# Mutating a nanobody against an archaeal carbonic anhydrase

The target is a carbonic anhydrase from Archaea: MSEEKKRLADGNRRFISKHGAELDKHIAGQNPFAAVLTCSDSRVPPELIFDVGIGEIFVVRDAGNIAIDPSEIGSLEYAVEHLRVPLIVVMGHTCCGALNAAENGPGDSSCVGEIVNEIRCCFGESDHLRANVRMQIAHLMERSQAISKAVKDGTLKIMGAVYHLEDGTVEFLN

The starting nanobody, numbered sequentially along its chain, is: QVQLQESGGGLVQPGGSLRLSCAASGTGASLYYIGWYRQAPGKERELVASILTEDYIEYAESVEGRFTISRDNVKNTLYLQMNSLKPEDTAMYYCRDFLHNSWGQGTQVTVSS

In silico complex, binder last:
């Protein structure tokens, strides 16, 4: 067994020991109070940052917390239409590798390059981190009628946020 | 292509009010993320106000409490209500659609006695 696989398997045994007795509560379904779109950065685990348990938040993650592909947007649509979450949080973070790559130059034709180029669309602003968060919120509303209708109807709020790696705080932008 | 046209600028005395309009037209003319910038002579263009949702509105510190941004999605029109105007508010005012990086040609606001 590879060292990485063993590390995951050992971790899963500890998880079962801590949470196993509560798992059957979630078999029938989920009822999260919010959906969170944030970066895939291993230092930005939303369940830990918000100190929530299993089933409390619906999570979508990608490099740069971007909302350009149907899979990312559709996952958030699912949370809004089927799970009826009243809140989406789009959360960026300080020291973001995808933002740093975008600041160092245009992306190539690879899939990573597409992420870089999406983030670079915000670079008319001096605060790239917060500008990217705002832009991805705008993409959700532009590209999902379900999300934009829910916002207009007042059944859904979308918040921007920044997680500060330096001190662990979450800054809400609205 | 989104096309933006500002109107409503003019001459006003200190303490007065003006309402700017920005009409959006063209293919994909939706006002999901849009705002107002201004540029005084010899200065850089600065963000005045932007609107993303009714609960996500930003104002420059220099205008907060005096200016109100709003939009009418039926008319595809962005507004800027400017109250308690000061001489330092004198500038060319532009609207910008952030999603399409589109700018209007601007409308002049002049605050003087």
């Amino acid at each position: 067994m590879s060292e990485e696989k063993k590390r995951l398997a050992d971790g899963n045994r500890r998880f079962i020991s801590k949470h196993g007795a509560e798992l059957d509560k979630h078999i029938a379904g989920q009822n999260p109070f919010a959906a969170v779109l944030t970066c895939s950065d291993s230092r930005v685990p939303p369940e830990l940052i918000f100190d929530v348990g299993i089933g409390e938040i619906f999570v979508v993650r990608d490099a740069g917390n971007i909302a350009i592909d149907p899979s990312e947007i559709g996952s958030l649509e699912y949370a809004v239409e089927h799970l009826r979450v009243p809140l989406i949080v789009v959360m960026g973070h300080t020291c973001c590798g995808a933002l740093n790559a975008a600041e160092n130059g245009p992306g190539d034709s690879s899939c990573v390059g597409e992420i870089v180029n999406e983030i670079r669309c915000c670079f008319g602003e001096s605060d790239h981190l917060r500008a990217n968060v705002r832009m991805q919120i705008a993409h959700l509303m532009e590209r999902s009628q379900a999300i934009s209708k829910a916002v207009k109807d007042g059944t859904l709020k979308i918040m921007g946020a920044v997680y500060h790696l330096e001190d662990g705080t979450v800054e809400f932008l609205n | 292509q989104v096309q933006l046209q500002e109107s409503g600028g003019g001459l006003v005395q200190p303490g007065g009010s003006l309402r700017l309009s920005c009409a959006a037209s063209g293919t994909g003319a939706s006002l999901y993320y849009i705002g107002w910038y201004r540029q005084a002579p010899g200065k850089e263009r600065e963000l005045v106000a932007s609107i993303l949702t009714e609960d996500y509105i930003e104002y420059a510190e220099s205008v907060e409490g005096r200016f109100t941004i709003s939009r009418d999605n039926v008319k595809n029109t962005l507004y800027l209500q400017m109250n308690s105007l000061k001489p330092e508010d004198t500038a060319m005012y532009y609207c910008r659609d952030f999603l399409h990086n589109s700018w209007g040609q601007g409308t002049q606001v002049t605050v003087s006695s």

Every structure and every effect on binding described here is predicted by computation, not measured.

1. How does the starting binder respond to D55T in CDR2, with F98Y and H100R in CDR3? Prediction: The candidate ranks higher and becomes the working design. Binder H100 only grazes target E142, whereas the longer, positively charged arginine forms a salt bridge with it. D55T trades a salt bridge with target K157 for a backbone hydrogen bond to target N174. Y98, like the phenylalanine before it, just brushes target E125 and M135, and packing against M135 passes from binder L99 to Y33. The new salt bridge is a plausible source of the gain, but the mutations are not tested separately.

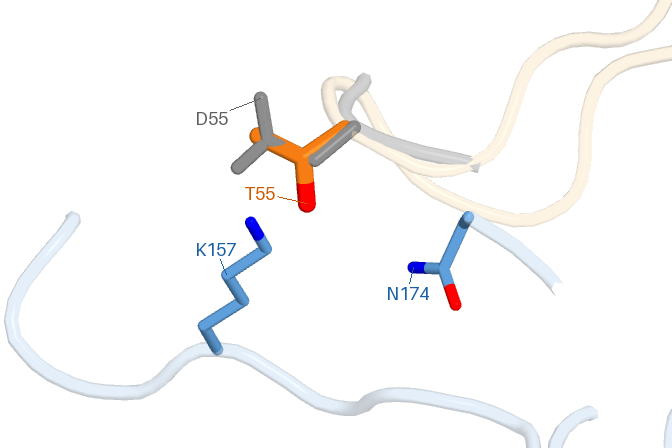
D55T beside target K157 and N174, with the old side chain gray, the new one orange and target residues blue. Only one of the repeated predictions is pictured each time, with dashes for its possible hydrogen bonds; the text counts only contacts that most of the models share.

2. What follows from L52F, T55E and Y56T, all in CDR2? Prediction: This is expected to be a much weaker binder, and it has no reliable pose. In the working design, L52 rests against R134, I137 and A138 on a target helix, T55 bonds to target N174, and Y56 covers target R134, I137, L173 and N174. Phenylalanine may crowd the helix, while threonine offers far less packing surface than tyrosine.

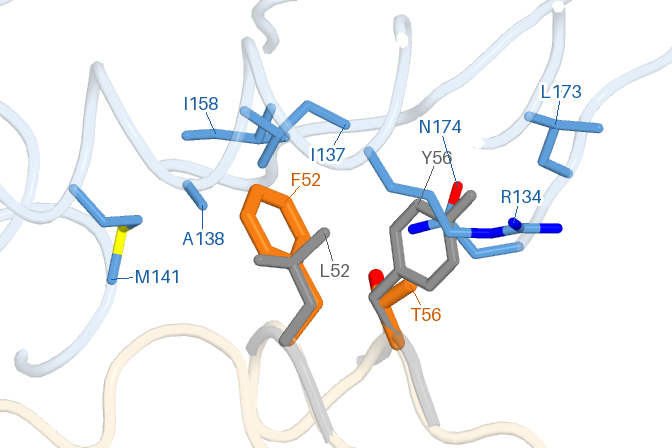
Y56T and L52F, overlaid on the earlier pose, with target R134, I137, A138, L173 and N174.

3. Where does a candidate with Y33T in CDR1, E58R in CDR2 and Y98H in CDR3 rank? Prediction: It ranks far lower and cannot be placed on the target with confidence. Y33T removes a ring that lies against target R134, M135 and A138. E58R puts a positive charge where glutamate forms a salt bridge with target R134, so attraction probably turns to repulsion. Binder Y98 has only glancing contacts to lose.

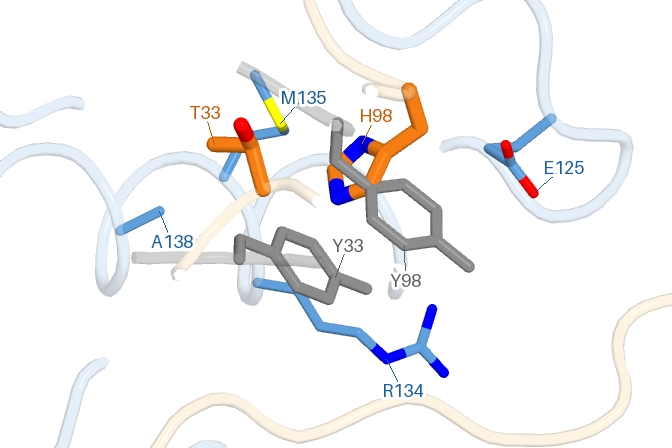
Y33T and Y98H, overlaid on the earlier pose, with target E125, R134, M135 and A138.

4. What do T55G, Y56F and R100H do together? Prediction: Much weaker binding is expected, and the pose is uncertain. Histidine, mostly uncharged, replaces the arginine that pairs with target E142. Glycine may loosen CDR2 where T55 makes its backbone hydrogen bond to target N174. Y56F keeps the aromatic ring and removes only its hydroxyl. The loss cannot be assigned to any one mutation.

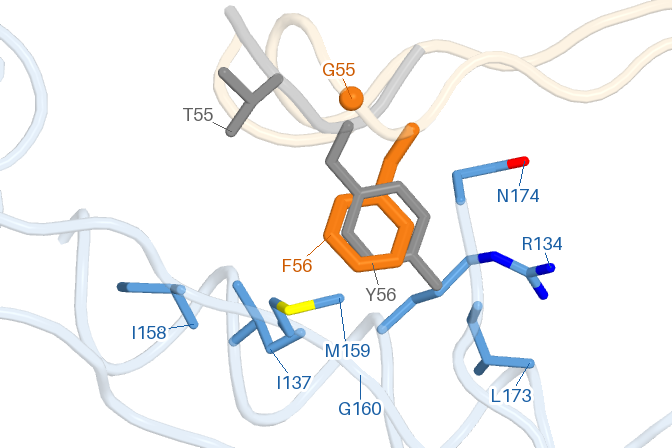
Y56F and T55G near target R134, I137, L173 and N174.

5. How does the combination Y33K, T53I and R96T fare? Prediction: It ranks far below the working design, with no dependable model of the complex. Threonine cannot reproduce the salt bridge from CDR3 residue R96 to target E125. Lysine at 33 replaces a flat ring with a flexible cation near target R134, which may repel it. In CDR2, isoleucine adds bulk where T53 already meets target M141 and V151.

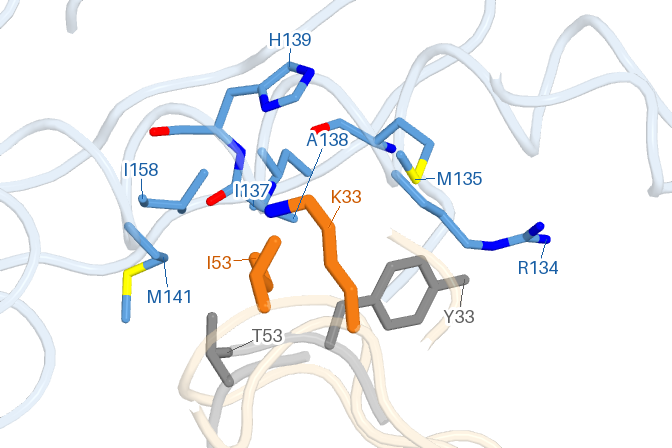
Y33K and T53I, overlaid on the earlier pose, with target R134, M135, A138 and M141.

6. What happens when three binder tyrosines change through Y33V, Y56L and Y98F? Prediction: The candidate is expected to bind far more weakly, and no clear pose emerges. The replacements are all hydrophobic, but valine is much smaller than the ring lying on target R134, M135 and A138, and leucine lacks the flat face presented to target I137, L173 and N174. Shape may therefore matter as well as hydrophobicity. Y98F removes a hydroxyl from a residue that is only lightly engaged.

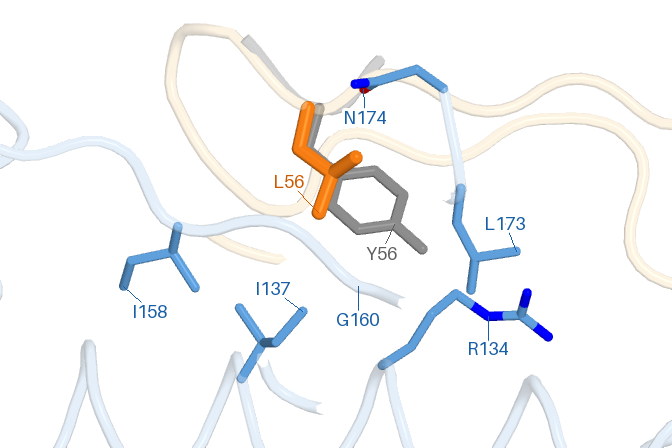
Y56L among target R134, I137, L173 and N174.

7. Which way do T53R, Y56K and L99M move the design? Prediction: They move it far down the ranking and leave its placement unresolved. Long, positive side chains replace T53, which touches target M141 and V151, and Y56, which touches target I137 and L173 beside R134. Burying charge on these largely nonpolar patches is probably costly. In CDR3, a more flexible methionine replaces the leucine against target A138 and E142.

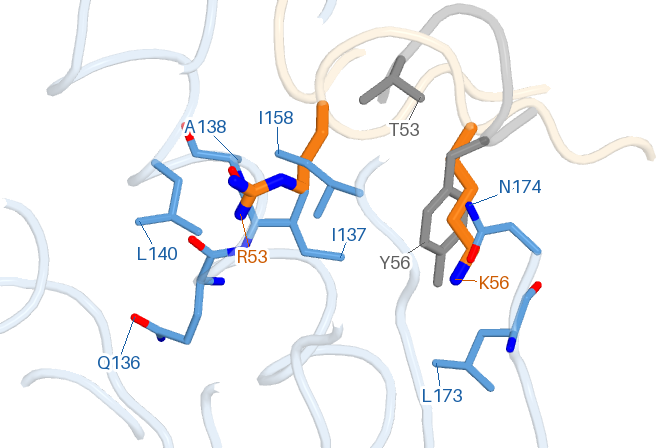
Y56K and T53R, overlaid on the earlier pose, with target I137, A138, L173 and N174.

8. What is the effect of T53W, Y56G and R100H? Prediction: The candidate ranks lower. G56 makes a backbone hydrogen bond to target R134 but loses all of the tyrosine's packing, and binder T55 lets go of target N174. W53 keeps target M141 and exchanges V151 for K152, while H100 holds target E142 by a hydrogen bond in place of a salt bridge. Binder Y32 gains a hydrogen bond to target K152 and binder Y98 settles on target M135, but these additions apparently do not make up for the losses.

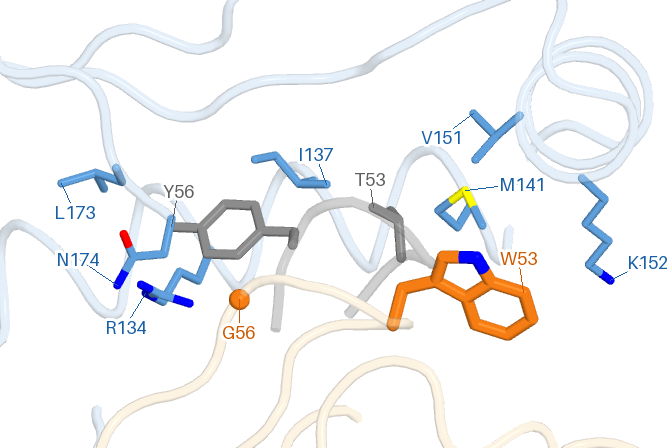
Y56G and T53W with target R134, M141, V151, K152 and N174.

9. How do L52F, Y56H and R100Y compare with the working design? Prediction: They are expected to give a far weaker binder, for which no pose is trustworthy. Tyrosine cannot keep the salt bridge to target E142, and histidine offers a smaller, more polar ring to target I137 and L173. As in candidate 2, F52 may be too bulky for the target helix at R134, I137 and A138, although both candidates also alter binder position 56.

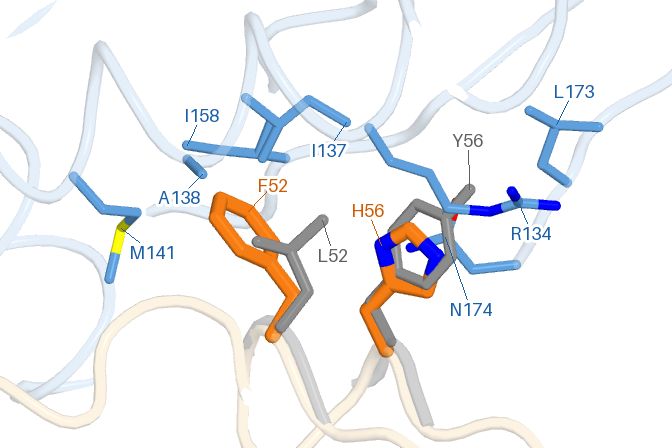
Y56H and L52F, overlaid on the earlier pose, with target R134, I137, A138, L173 and N174.

10. What comes of I34M in CDR1, with L52I and Y56F in CDR2? Prediction: This is expected to be a stronger binder, and it becomes the working design. I52 keeps leucine's contacts with target R134, I137 and A138. F56 leaves target R134 but stays on I137, L173 and N174, and binder position 34 has no lasting target contact before or after. Elsewhere, binder T55 gains packing against target K157, and binder L99 regains target M135. A subtly better fit is a reasonable inference, though the contacts single out no mutation. Y56F also appears in candidate 4, so that loss probably involves its companions.

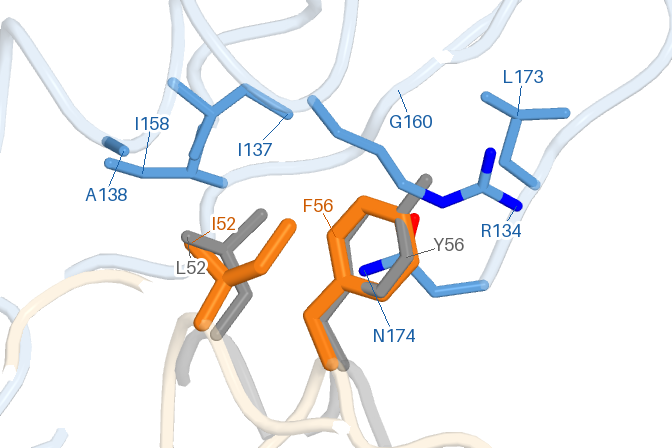
Y56F and L52I against target R134, I137, A138, L173 and N174.

11. How does the binder respond to I52V, F56W and Y98W? Prediction: It ranks below the working design. W56 extends its packing to target R134 and G160, W98 lies against target E125 and hydrogen bonds to it, and binder Y32 reaches target A138. However, the shorter V52 loses A138, binder T53 loses target V151, and binder T55 loses both target K157 and N174. The larger rings may win their contacts at the expense of the rest of CDR2.

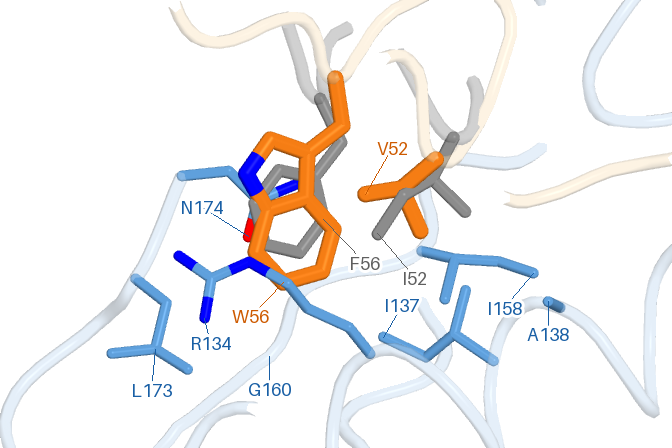
F56W and I52V with target R134, I137, A138, G160 and N174.

12. Where do Y33S, F56L and E58I leave the candidate? Prediction: It ranks much lower and lacks a convincing pose. Isoleucine cannot form the salt bridge that E58 makes with target R134. Serine removes the ring on target R134, M135 and A138, and leucine removes the one on target I137, L173 and N174. Losing charge pairing and aromatic packing together probably leaves too little to hold this part of the interface.

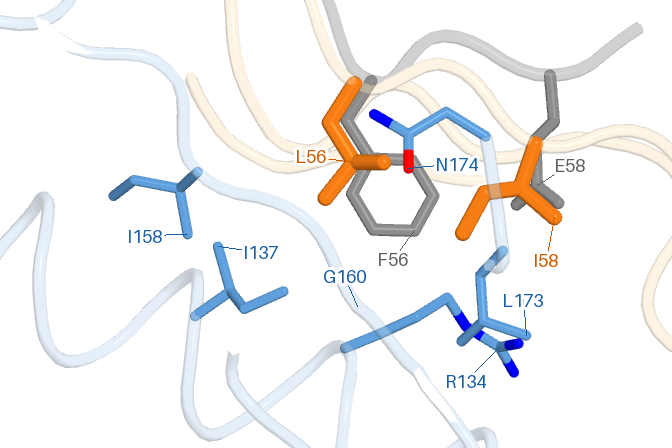
F56L and E58I near target R134, I137, L173 and N174.

13. What results from L31V and Y32N in CDR1, with L99I in CDR3? Prediction: The candidate ranks higher and is carried forward as the working design. Binder position 31 has no steady target contact in either form, N32 gives up tyrosine's packing on target M141 and E142, and I99 keeps target A138, H139 and E142 while leaving M135. The pose shifts, so that binder Y33 moves from target R134 and M135 onto M141 and E142, and framework residue Y37 now packs against target E125. Binder R100 loses its salt bridge to target E142. The smaller N32 may make room for Y33 and allow a better overall seating, but the contacts alone do not explain the gain.

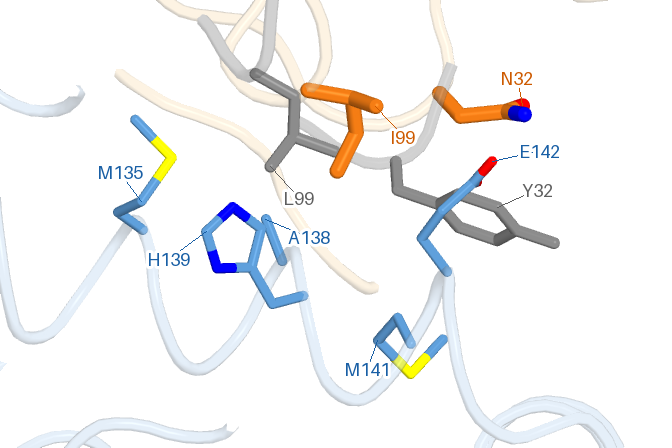
L99I and Y32N beside target M135, A138, H139, M141 and E142.

14. What do T53D, R96L and Y98D bring about? Prediction: A far weaker binder is expected, with no well-defined pose. In the working design, R96 forms a salt bridge with target E125 and hydrogen bonds to the backbone of target C121 and F123, none of which leucine's side chain can do. The aspartates put charge where T53 meets target M141 and V151 and where Y98 now lies on target R134 and M135, probably disrupting that packing.

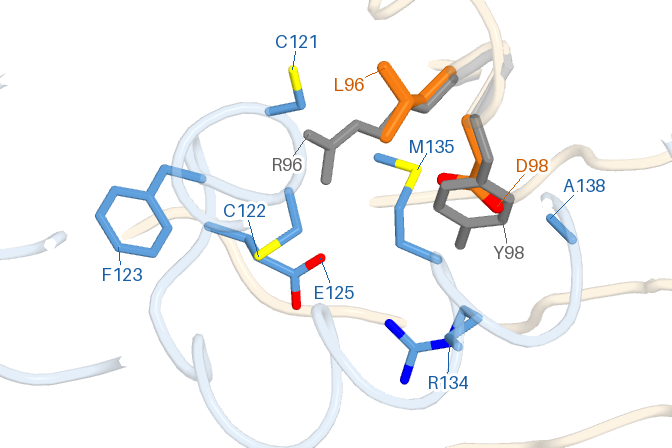
R96L and Y98D, overlaid on the earlier pose, with target C121, F123, E125, R134 and M135.

15. How does a CDR3 carrying R96S, Y98I and I99G fare? Prediction: The candidate ranks lower. S96 has no lasting contact with the target, so the bonds to target C121, F123 and E125 disappear. G99, with no side chain, only skims target A138, H139 and E142, and binder S50 loses a hydrogen bond to target R134. I98 preserves the packing on target R134 and M135, which suggests that the cost lies mainly at positions 96 and 99.

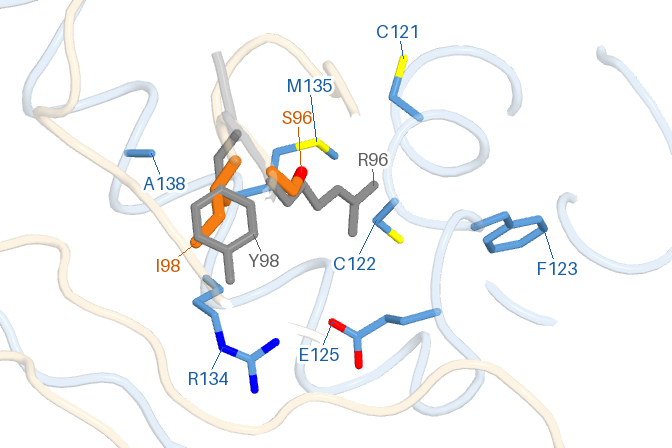
Y98I and R96S with target C121, F123, E125, R134 and M135.

16. What is expected of Y33K, I52M and R96W? Prediction: The ranking falls steeply, and the complex cannot be modelled with confidence. Lysine could in principle pair with target E142, but it removes the ring spanning target A138, M141 and E142. Tryptophan is large but lacks the charge that suits R96 to target E125. Methionine replaces a compact, branched side chain on target R134, I137 and A138 with a longer, more flexible one. Any of these may contribute.

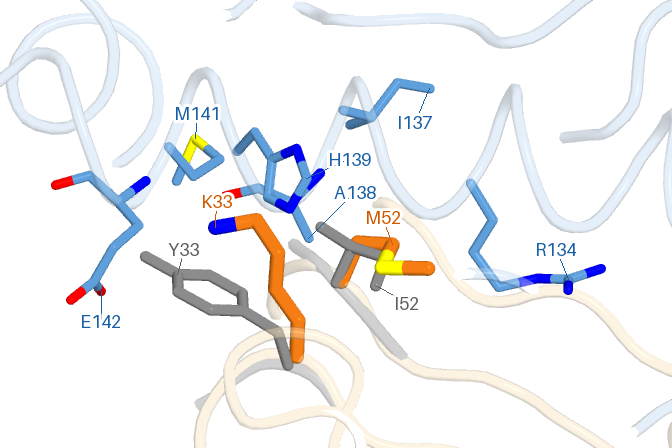
Y33K and I52M, overlaid on the earlier pose, with target R134, I137, A138, M141 and E142.

17. Which way do F56I, R96K and I99P take the design? Prediction: The candidate is expected to be a much weaker binder. F56 covers target I137, M159, G160, L173 and N174, of which I56 retains only N174. K96 keeps the salt bridge to target E125 but not the backbone bonds to C121 and F123, suggesting that arginine supplies more than charge. P99 holds only target E142. Binder Y33 also loses target A138, and binder L47 and S50 lose target R134. New contacts, including a salt bridge from binder E54 to target K152 and packing of binder Y98 on target A138, apparently fail to compensate.

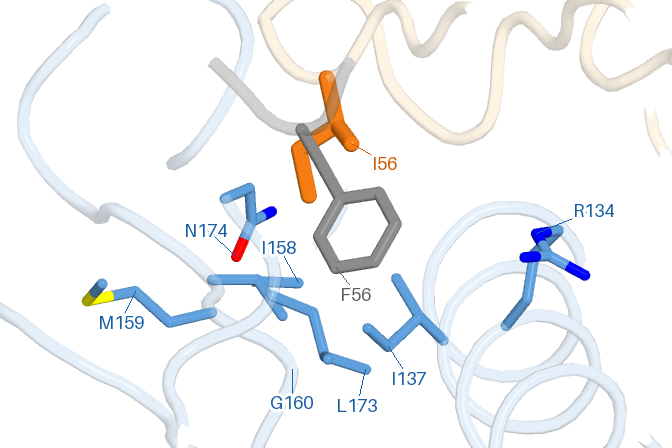
F56I among target I137, M159, G160, L173 and N174.

The best design overall is candidate 13, which carries L31V, Y32N, I34M, L52I, D55T, Y56F, F98Y, L99I and H100R. It ranks far above the starting nanobody, and its interface is predicted with confidence.

Its sequence is: QVQLQESGGGLVQPGGSLRLSCAASGTGASVNYMGWYRQAPGKERELVASIITETFIEYAESVEGRFTISRDNVKNTLYLQMNSLKPEDTAMYYCRDYIRNSWGQGTQVTVSS

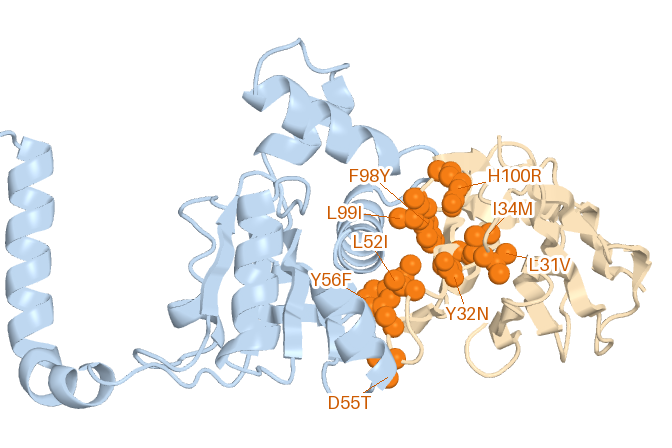
The whole final complex, with the target pale blue, the binder pale orange and side chains that differ from the start as orange spheres.

Because mutations always come in groups, the target's preferences at single positions are inferences. Along the target helix from R134 to E142, the predictions favor tyrosine at binder positions 33 and 98 and medium-sized, branched hydrophobic residues at 52 and 99, both isoleucine in the best design. At 56 they favor phenylalanine or tyrosine over target I137, L173 and N174. Small, neutral threonines suit binder positions 53, beside target M141 and V151, and 55, beside target K157 and N174.

Among polar contacts, the predictions favor arginine at binder position 96, which pairs with target E125 and bonds to the nearby backbone, and glutamate at 58, which joins binder S50 in holding target R134. Binder Y37, E44, R45, N101 and W103 add support along the target stretch from C121 to S126. A ring at binder position 32 and the salt bridge from R100 appear dispensable.

The predictions disfavor candidates that replace Y33, E58 or R96, put bulk or charge at 53, place phenylalanine at 52, shrink or enlarge the ring at 56, or put glycine or proline at 99. They mostly favor modest changes of shape that preserve packing on the target helix and the charge pairs with target E125 and R134.